# Fitting a nanobody to a bacterial PaaI family thioesterase

A glutamate on a loop of the target, a bacterial PaaI family thioesterase, stood out as a negative charge in a largely uncharged site. The starting nanobody met it with an arginine and a tyrosine. All structures and binding effects described here were inferred by computation, and none was observed experimentally.

Target sequence: MDKQALQAHFEQVLADAEPEFGKFFLARFYGLDIEYVGERCRVTLPIREHTLNPVGKLHGGVLATALDVSMGHLIHHVTGQGGSTVEMKIQYLRPADSGRIVCEACFLKQGRSLAFMESRATNEDGKLIAVATATWAMPKPQG

Starting nanobody: EVQLVESGGGVVQPGGSLRLSCVASRIIFSLYMMAWYRQTPGNQRDWLATINAIGITDYADSVKGRFTVSRDNAKNTVYLQMNSLRPEDTALYYCRDVISNYWGQGTLVTVSS

This is the structural model for those sequences.
């Protein structure tokens, strides 16, 4: 691990991060690129040395963060507000150790105050890395 | 369950304009993001535009600059203003409640060649 480069990255993130959608510390630190395509939110996660687990594969918790961020940012995109994760289940289907992972979120179904969502993570070859399903508490409409 | 009814379709000359409307009724849940799609026979529905709960819009490249989506929340209505119409815009146009995954029945737009 290049500790000097990681220190510089950490300091840049501290300088740039804001407590806002798209700009918060974890998004900056993991280098997440967040974009919206049609009805979906796409989060691109670059695999870097500080995102690896002890056996040299993308850390499941880092991938979970990207999946959760993709769903939460889709809710913000749709509502102008934030939702809350009630539960999330992840199936990890293929390891990854380099390149970029794309997490793409969509809605499955809305209930009265809940939304049911999915996010699918794929590598640069289009192979499915993980799938998350989740229940989210929706924000109250602004009155 | 929400009902979505599109209207305003018809026959128009190339270069012409149409304004489509989508009226939502039987709203049990809040309307958040609404979308417009179109479909030609034998093909999947193509996304055109979205508008979220606070009026932020997005467009497919094929219609950007020609189509404008808007909403009137007091009337539970979403509009699609279509300008500079081309024969390839001929299709059945649908509105959709994105979060609840409900669709309207569609309104036909024909741009005569």

Residues are numbered sequentially along each chain, without an antibody numbering scheme, and all mutations belong to the binder. The glutamate, target E39, formed a salt bridge with binder R96 and a hydrogen bond with framework Y37. Among the binding loops, CDR2 lay against a helix end at target H77 to G80, CDR3 reached target strand residues F107 and Q110, and CDR1 spanned both patches.

## A35N/A53T

The A35N/A53T variant ranked worse than the starting design and was dropped. Binder A35 had grazed target E39, while A53 had shared a backbone hydrogen bond with target V78 and rested on T79. Larger side chains may have crowded either spot, but no reliable complex emerged to show it.

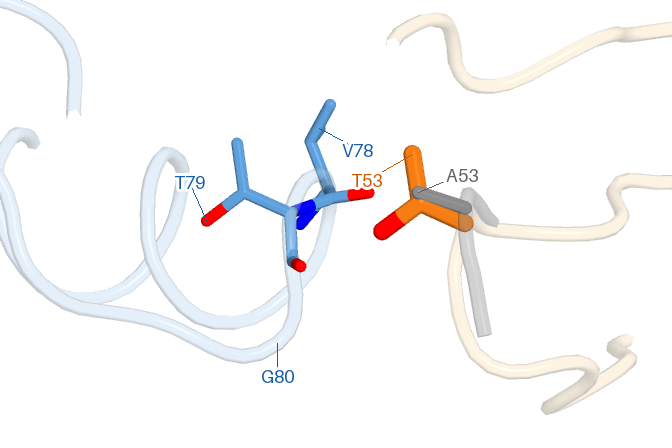
A53T overlaid on the earlier pose, with the old side chain gray, the new one orange and target V78, T79 and G80 blue. Each close-up shows one of several predicted models, with close polar atoms joined by dashes; a bond that most other predictions lack is treated as absent in the text.

## F29L/T50D/V98I/S100I

Together, F29L/T50D/V98I/S100I were predicted to be harmful. Binder F29 had lain along target Q110, G111 and R112, and S100 had brushed Q110. Binder V98 had touched target E39, with T50 close by, so an aspartate at position 50 may have brought like charges together. The variant's placement was too uncertain to check this.

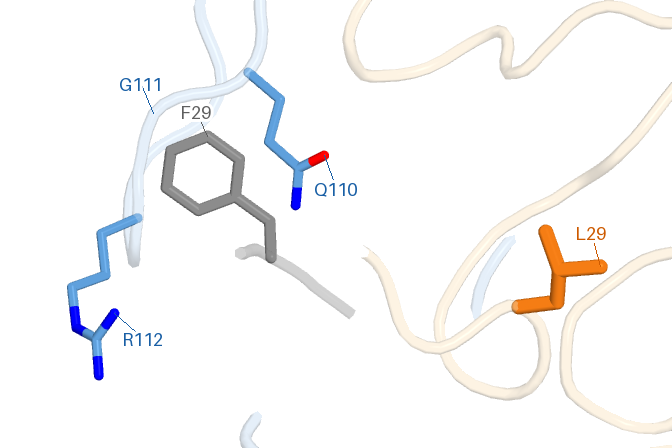
F29L overlaid on the earlier pose, beside target Q110, G111 and R112.

## F29W/S30H/I54N/I99F

F29W/S30H/I54N/I99F ranked worse, leaving the starting design as the running best. Three mutations enlarged side chains already in contact: binder F29 at target Q110 to R112, S30 at target P141, and I99 at target F107 and Q110. The fourth put a polar amide where isoleucine had covered target G80. Without a dependable pose, crowding remained a conjecture.

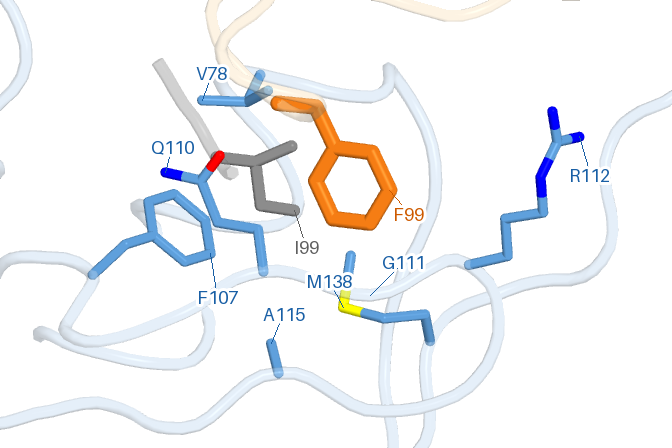
I99F among target V78, F107, Q110 and M138.

## A53Y/I99V

A53Y/I99V ranked better and became the running best. Binder V99, one carbon smaller than isoleucine, still lay against target F107 and Q110 and gained a backbone hydrogen bond with Q110, perhaps because the loop could approach more closely. Binder Y53 kept the backbone bond to target V78 but lost the contact with T79, and binder M33 parted from target H77. The contacts pointed to valine as the useful change, although it was not tested alone.

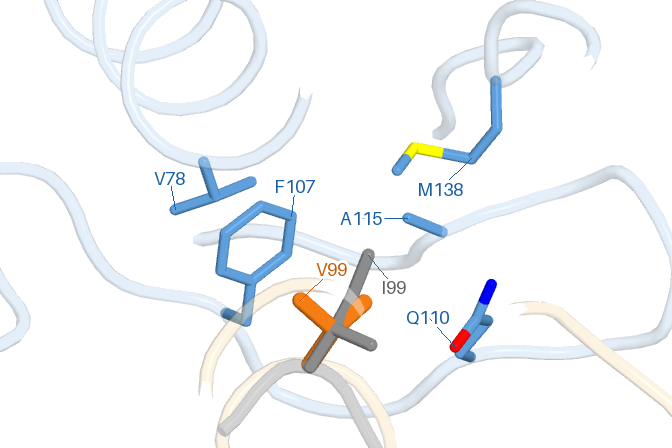
I99V among target V78, F107, Q110, A115 and M138.

## M33Y/N101Q

The pair M33Y/N101Q was predicted to be harmful and was not kept. Where binder M33 had touched only target V78, tyrosine also contacted and hydrogen-bonded to H77. Binder Q101 stayed peripheral, while Y53, I54 and V99 gained contacts with target T79, G80 and V78, respectively. These added contacts did not explain the poorer result.

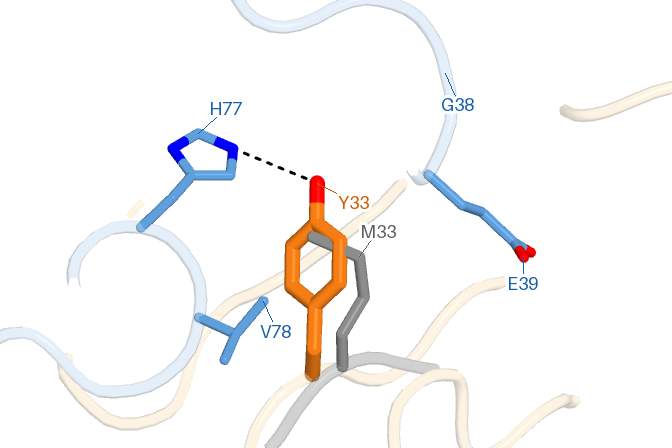
M33Y beside target G38, E39, H77 and V78.

## F29Y/V99T

With F29Y/V99T, the design ranked far worse than the running best and could not be placed reliably. Binder F29 had rested on target Q110, and V99 on target F107 and Q110. Threonine resembles valine in shape but exchanges a methyl for a hydroxyl, which may have been costly to bury beside an aromatic ring.

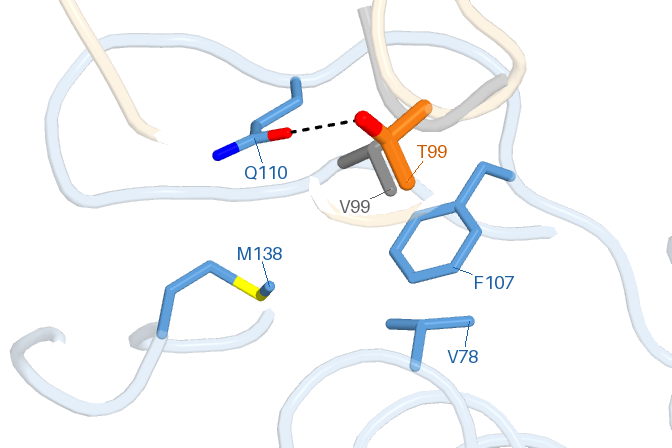
V99T beside target V78, F107, Q110 and M138.

## I28D/S30V/Y53A/S100G

Together, I28D/S30V/Y53A/S100G were predicted to be helpful, and all were carried forward. Binder V30 retained the contact with target P141, and both V30 and G100 made backbone hydrogen bonds to target Q110. The restored A53 regained target T79, whereas D28 had no lasting partner in place of isoleucine's faint contact with target R112.

Elsewhere, binder Y32 traded target V78 for Q110, and binder M33 and I54 settled on target H77 and G80. The gain may have reflected a better fit across all three loops, with no single mutation shown to be responsible.

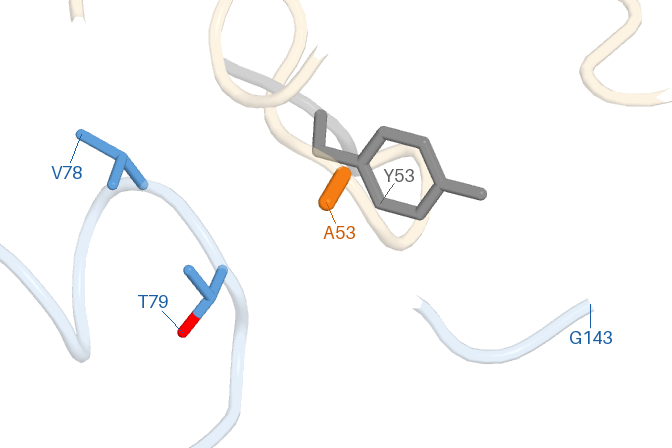
Y53A near target V78, T79 and G143.

## D28E/Y32I/A53T/R96S

D28E/Y32I/A53T/R96S ranked far worse than the new running best. Binder Y32 had contacted target T79, Q110 and M138 and hydrogen-bonded to the backbone of P139, a bond that an isoleucine side chain cannot make. Serine at binder position 96 likewise could not replace the salt bridge to target E39. Either loss could have mattered, as could branching at position 53, but no trustworthy pose was obtained.

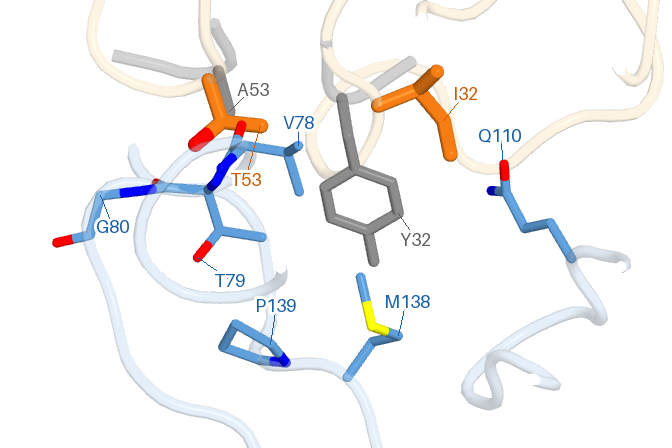
Y32I and A53T overlaid on the earlier pose, with target V78, T79, Q110, M138 and P139.

## M33S/V99I

M33S/V99I was predicted to be very harmful and gave no convincing complex. Binder M33 had covered target H77 and V78, probably beyond the reach of serine. Binder V99 had sat among target V78, F107 and Q110. The starting design had accommodated isoleucine there, so its extra carbon was not an obvious sole cause.

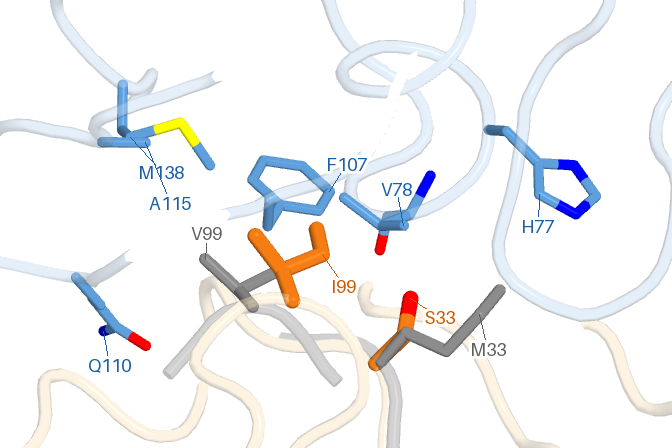
V99I and M33S overlaid on the earlier pose, with target H77, V78, F107 and Q110.

## Y32I/I54M

The Y32I/I54M variant ranked far worse and was discarded. It gave up the tyrosine's ring and its hydrogen bond to target P139, and put a flexible methionine where binder I54 had met target G80. Its pose was unresolved, but the tyrosine's broader contacts made that loss the likelier cause.

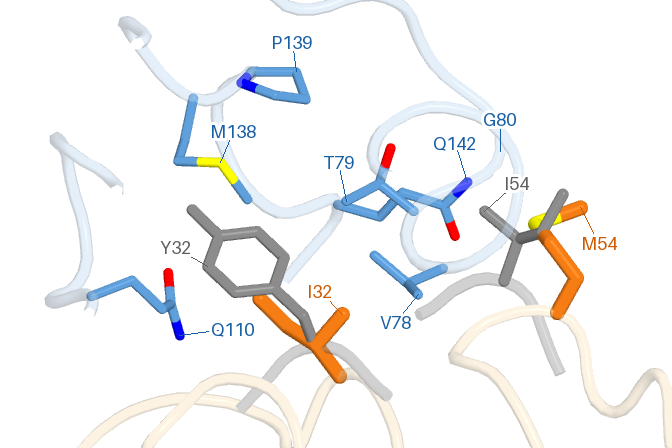
Y32I and I54M near target T79, G80, Q110, M138 and P139.

## F29Y/V30F

F29Y/V30F ranked better and took over as the running best. Binder Y29 remained against target Q110 and added a hydrogen bond to it. Binder F30 preserved the backbone bond to target Q110 and the contact with P141, and aromatic rings often pair well with proline. Since F29Y also appeared in the unfavorable F29Y/V99T pair, threonine became the stronger suspect there, though the surrounding sequence differed.

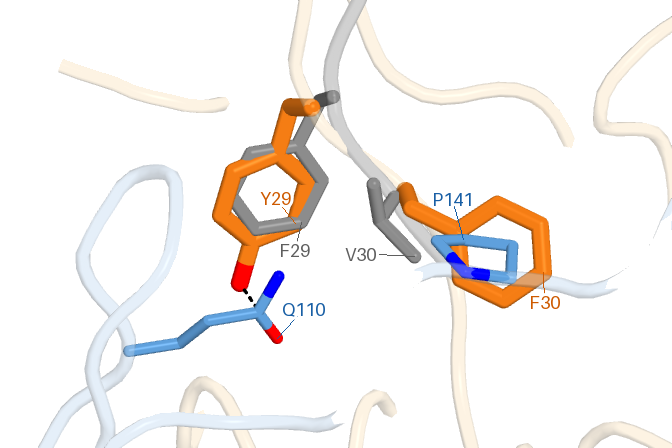
V30F and F29Y beside target Q110 and P141.

## R26W/Y32I/A53M/V99Y

Predictions marked R26W/Y32I/A53M/V99Y as very harmful. Binder R26 had made no stable contact, but the other mutations removed the Y32 ring and enlarged two small residues that faced target V78 and its neighbors. No credible pose resulted, as with the earlier variants carrying Y32I.

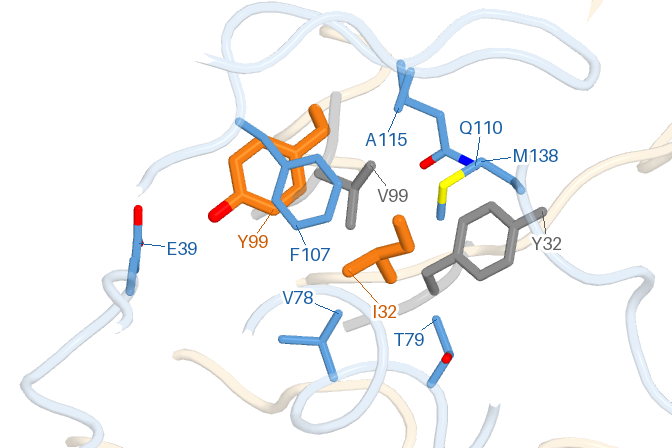
Y32I and V99Y among target V78, T79, F107, Q110 and M138.

## D97Q/V99Y

D97Q/V99Y ranked worse and was set aside. Binder Y99 kept valine's partners, reached target T79 and M138, and formed hydrogen bonds with target Q110 and G111, while position 97 lost its marginal contact. However, the nanobody shifted. Binder Y32 and M33 gained contacts, but Y29 left target Q110 and F30 lost its backbone bond to it. The large ring appeared to win its contacts at the expense of those CDR1 interactions.

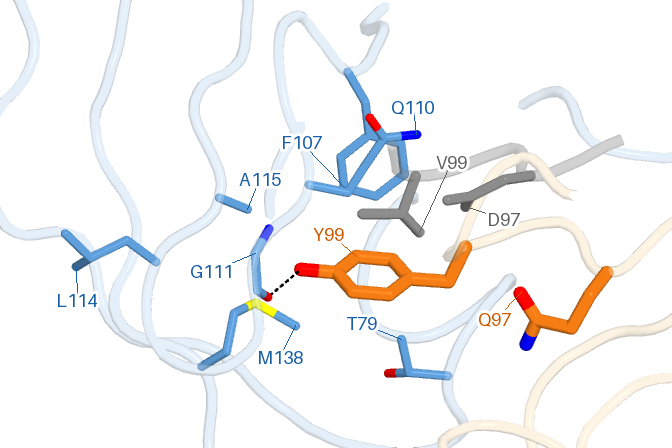
V99Y and D97Q near target T79, F107, Q110, G111 and M138.

## Y32N/V99I

With Y32N/V99I, the design ranked far worse and its position on the target became uncertain. Asparagine can form hydrogen bonds, but was probably too short to span target T79, M138 and P139 as tyrosine had. The accompanying isoleucine, added where valine had met target F107, prevented a clean attribution.

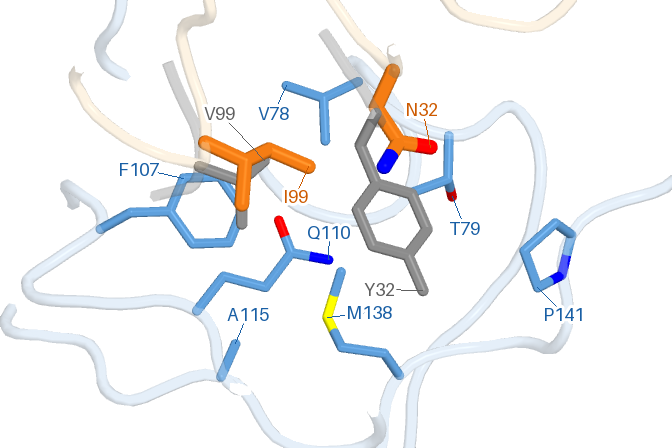
V99I and Y32N among target V78, T79, F107, Q110 and M138.

## Y29T/N52D/R96K/Y102W

Y29T/N52D/R96K/Y102W was predicted to be very harmful. Each replaced binder residue had made a polar interaction: Y29 with target Q110, N52 with the backbone of target H77, R96 with target E39, and Y102 with target K109. Aspartate lacks asparagine's hydrogen-bond donor, and lysine keeps arginine's charge without its geometry. With no reliable complex, these possible costs could not be separated.

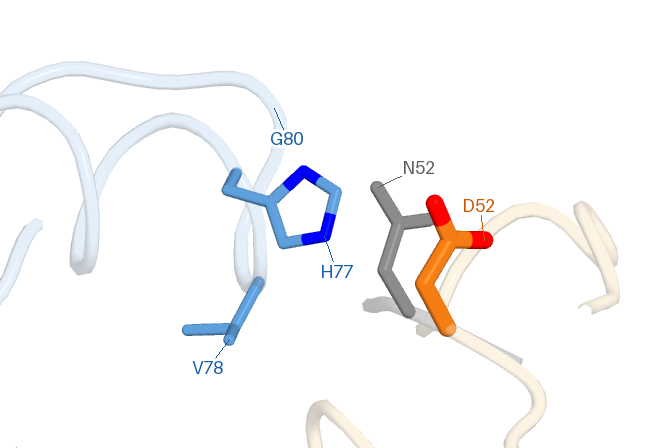
N52D beside target H77, V78 and G80.

## I54V/G55D/G100S/N101Q

I54V/G55D/G100S/N101Q ranked worse, so the running best stood. Binder V54 still touched target G80, D55 found no steady partner, S100 only skimmed target Q110, and Q101 gained contact with target F107. The contacts offered little explanation, though replacing two glycines may have restricted the loops.

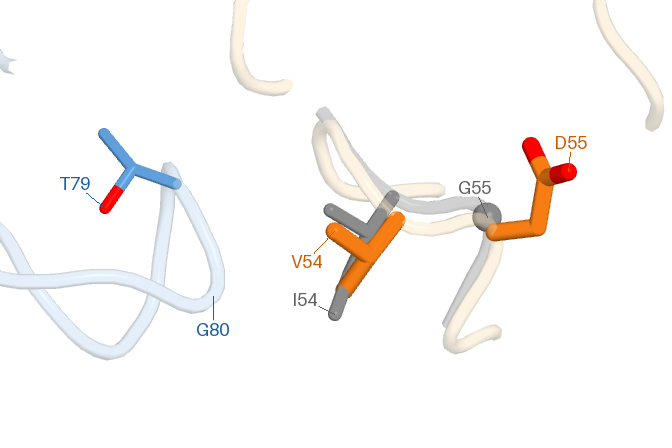
I54V and G55D near target T79 and G80.

## The resulting design

The best design overall came from the F29Y/V30F variant and carried I28D/F29Y/S30F/I99V/S100G relative to the start. It ranked far better than the starting nanobody, and its interface was predicted with moderate confidence.

Final sequence: EVQLVESGGGVVQPGGSLRLSCVASRIDYFLYMMAWYRQTPGNQRDWLATINAIGITDYADSVKGRFTVSRDNAKNTVYLQMNSLRPEDTALYYCRDVVGNYWGQGTLVTVSS

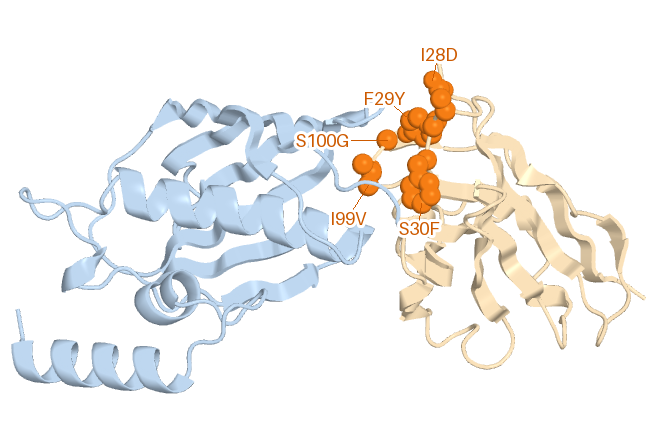
The final complex, with the target pale blue, the binder pale orange and side chains that differ from the start as orange spheres.

## What the target wants from a binder

The predictions favored an aromatic CDR1: Y29 hydrogen-bonded to target Q110, F30 against target P141, and Y32 reaching from target T79 to M138 and P139. At the target's helix end, they favored nonpolar binder M33, A53 and I54, with the amide of N52 bonded to the target backbone. Target E39 was served by binder R96, Y37 and V98, and target K109 by binder Y102. At binder position 99, the preferred designs held a compact, nonpolar valine against target V78, F107 and Q110, followed by glycine.

The predictions disfavored variants that replaced binder Y32, M33, N52 or R96, or made V99 larger or polar. Because mutations always came in groups, these preferences remained inferences. Extra contacts alone did not make a design rank better, and the favored design combined its hold on target Q110 with intact contacts at the helix end and the glutamate.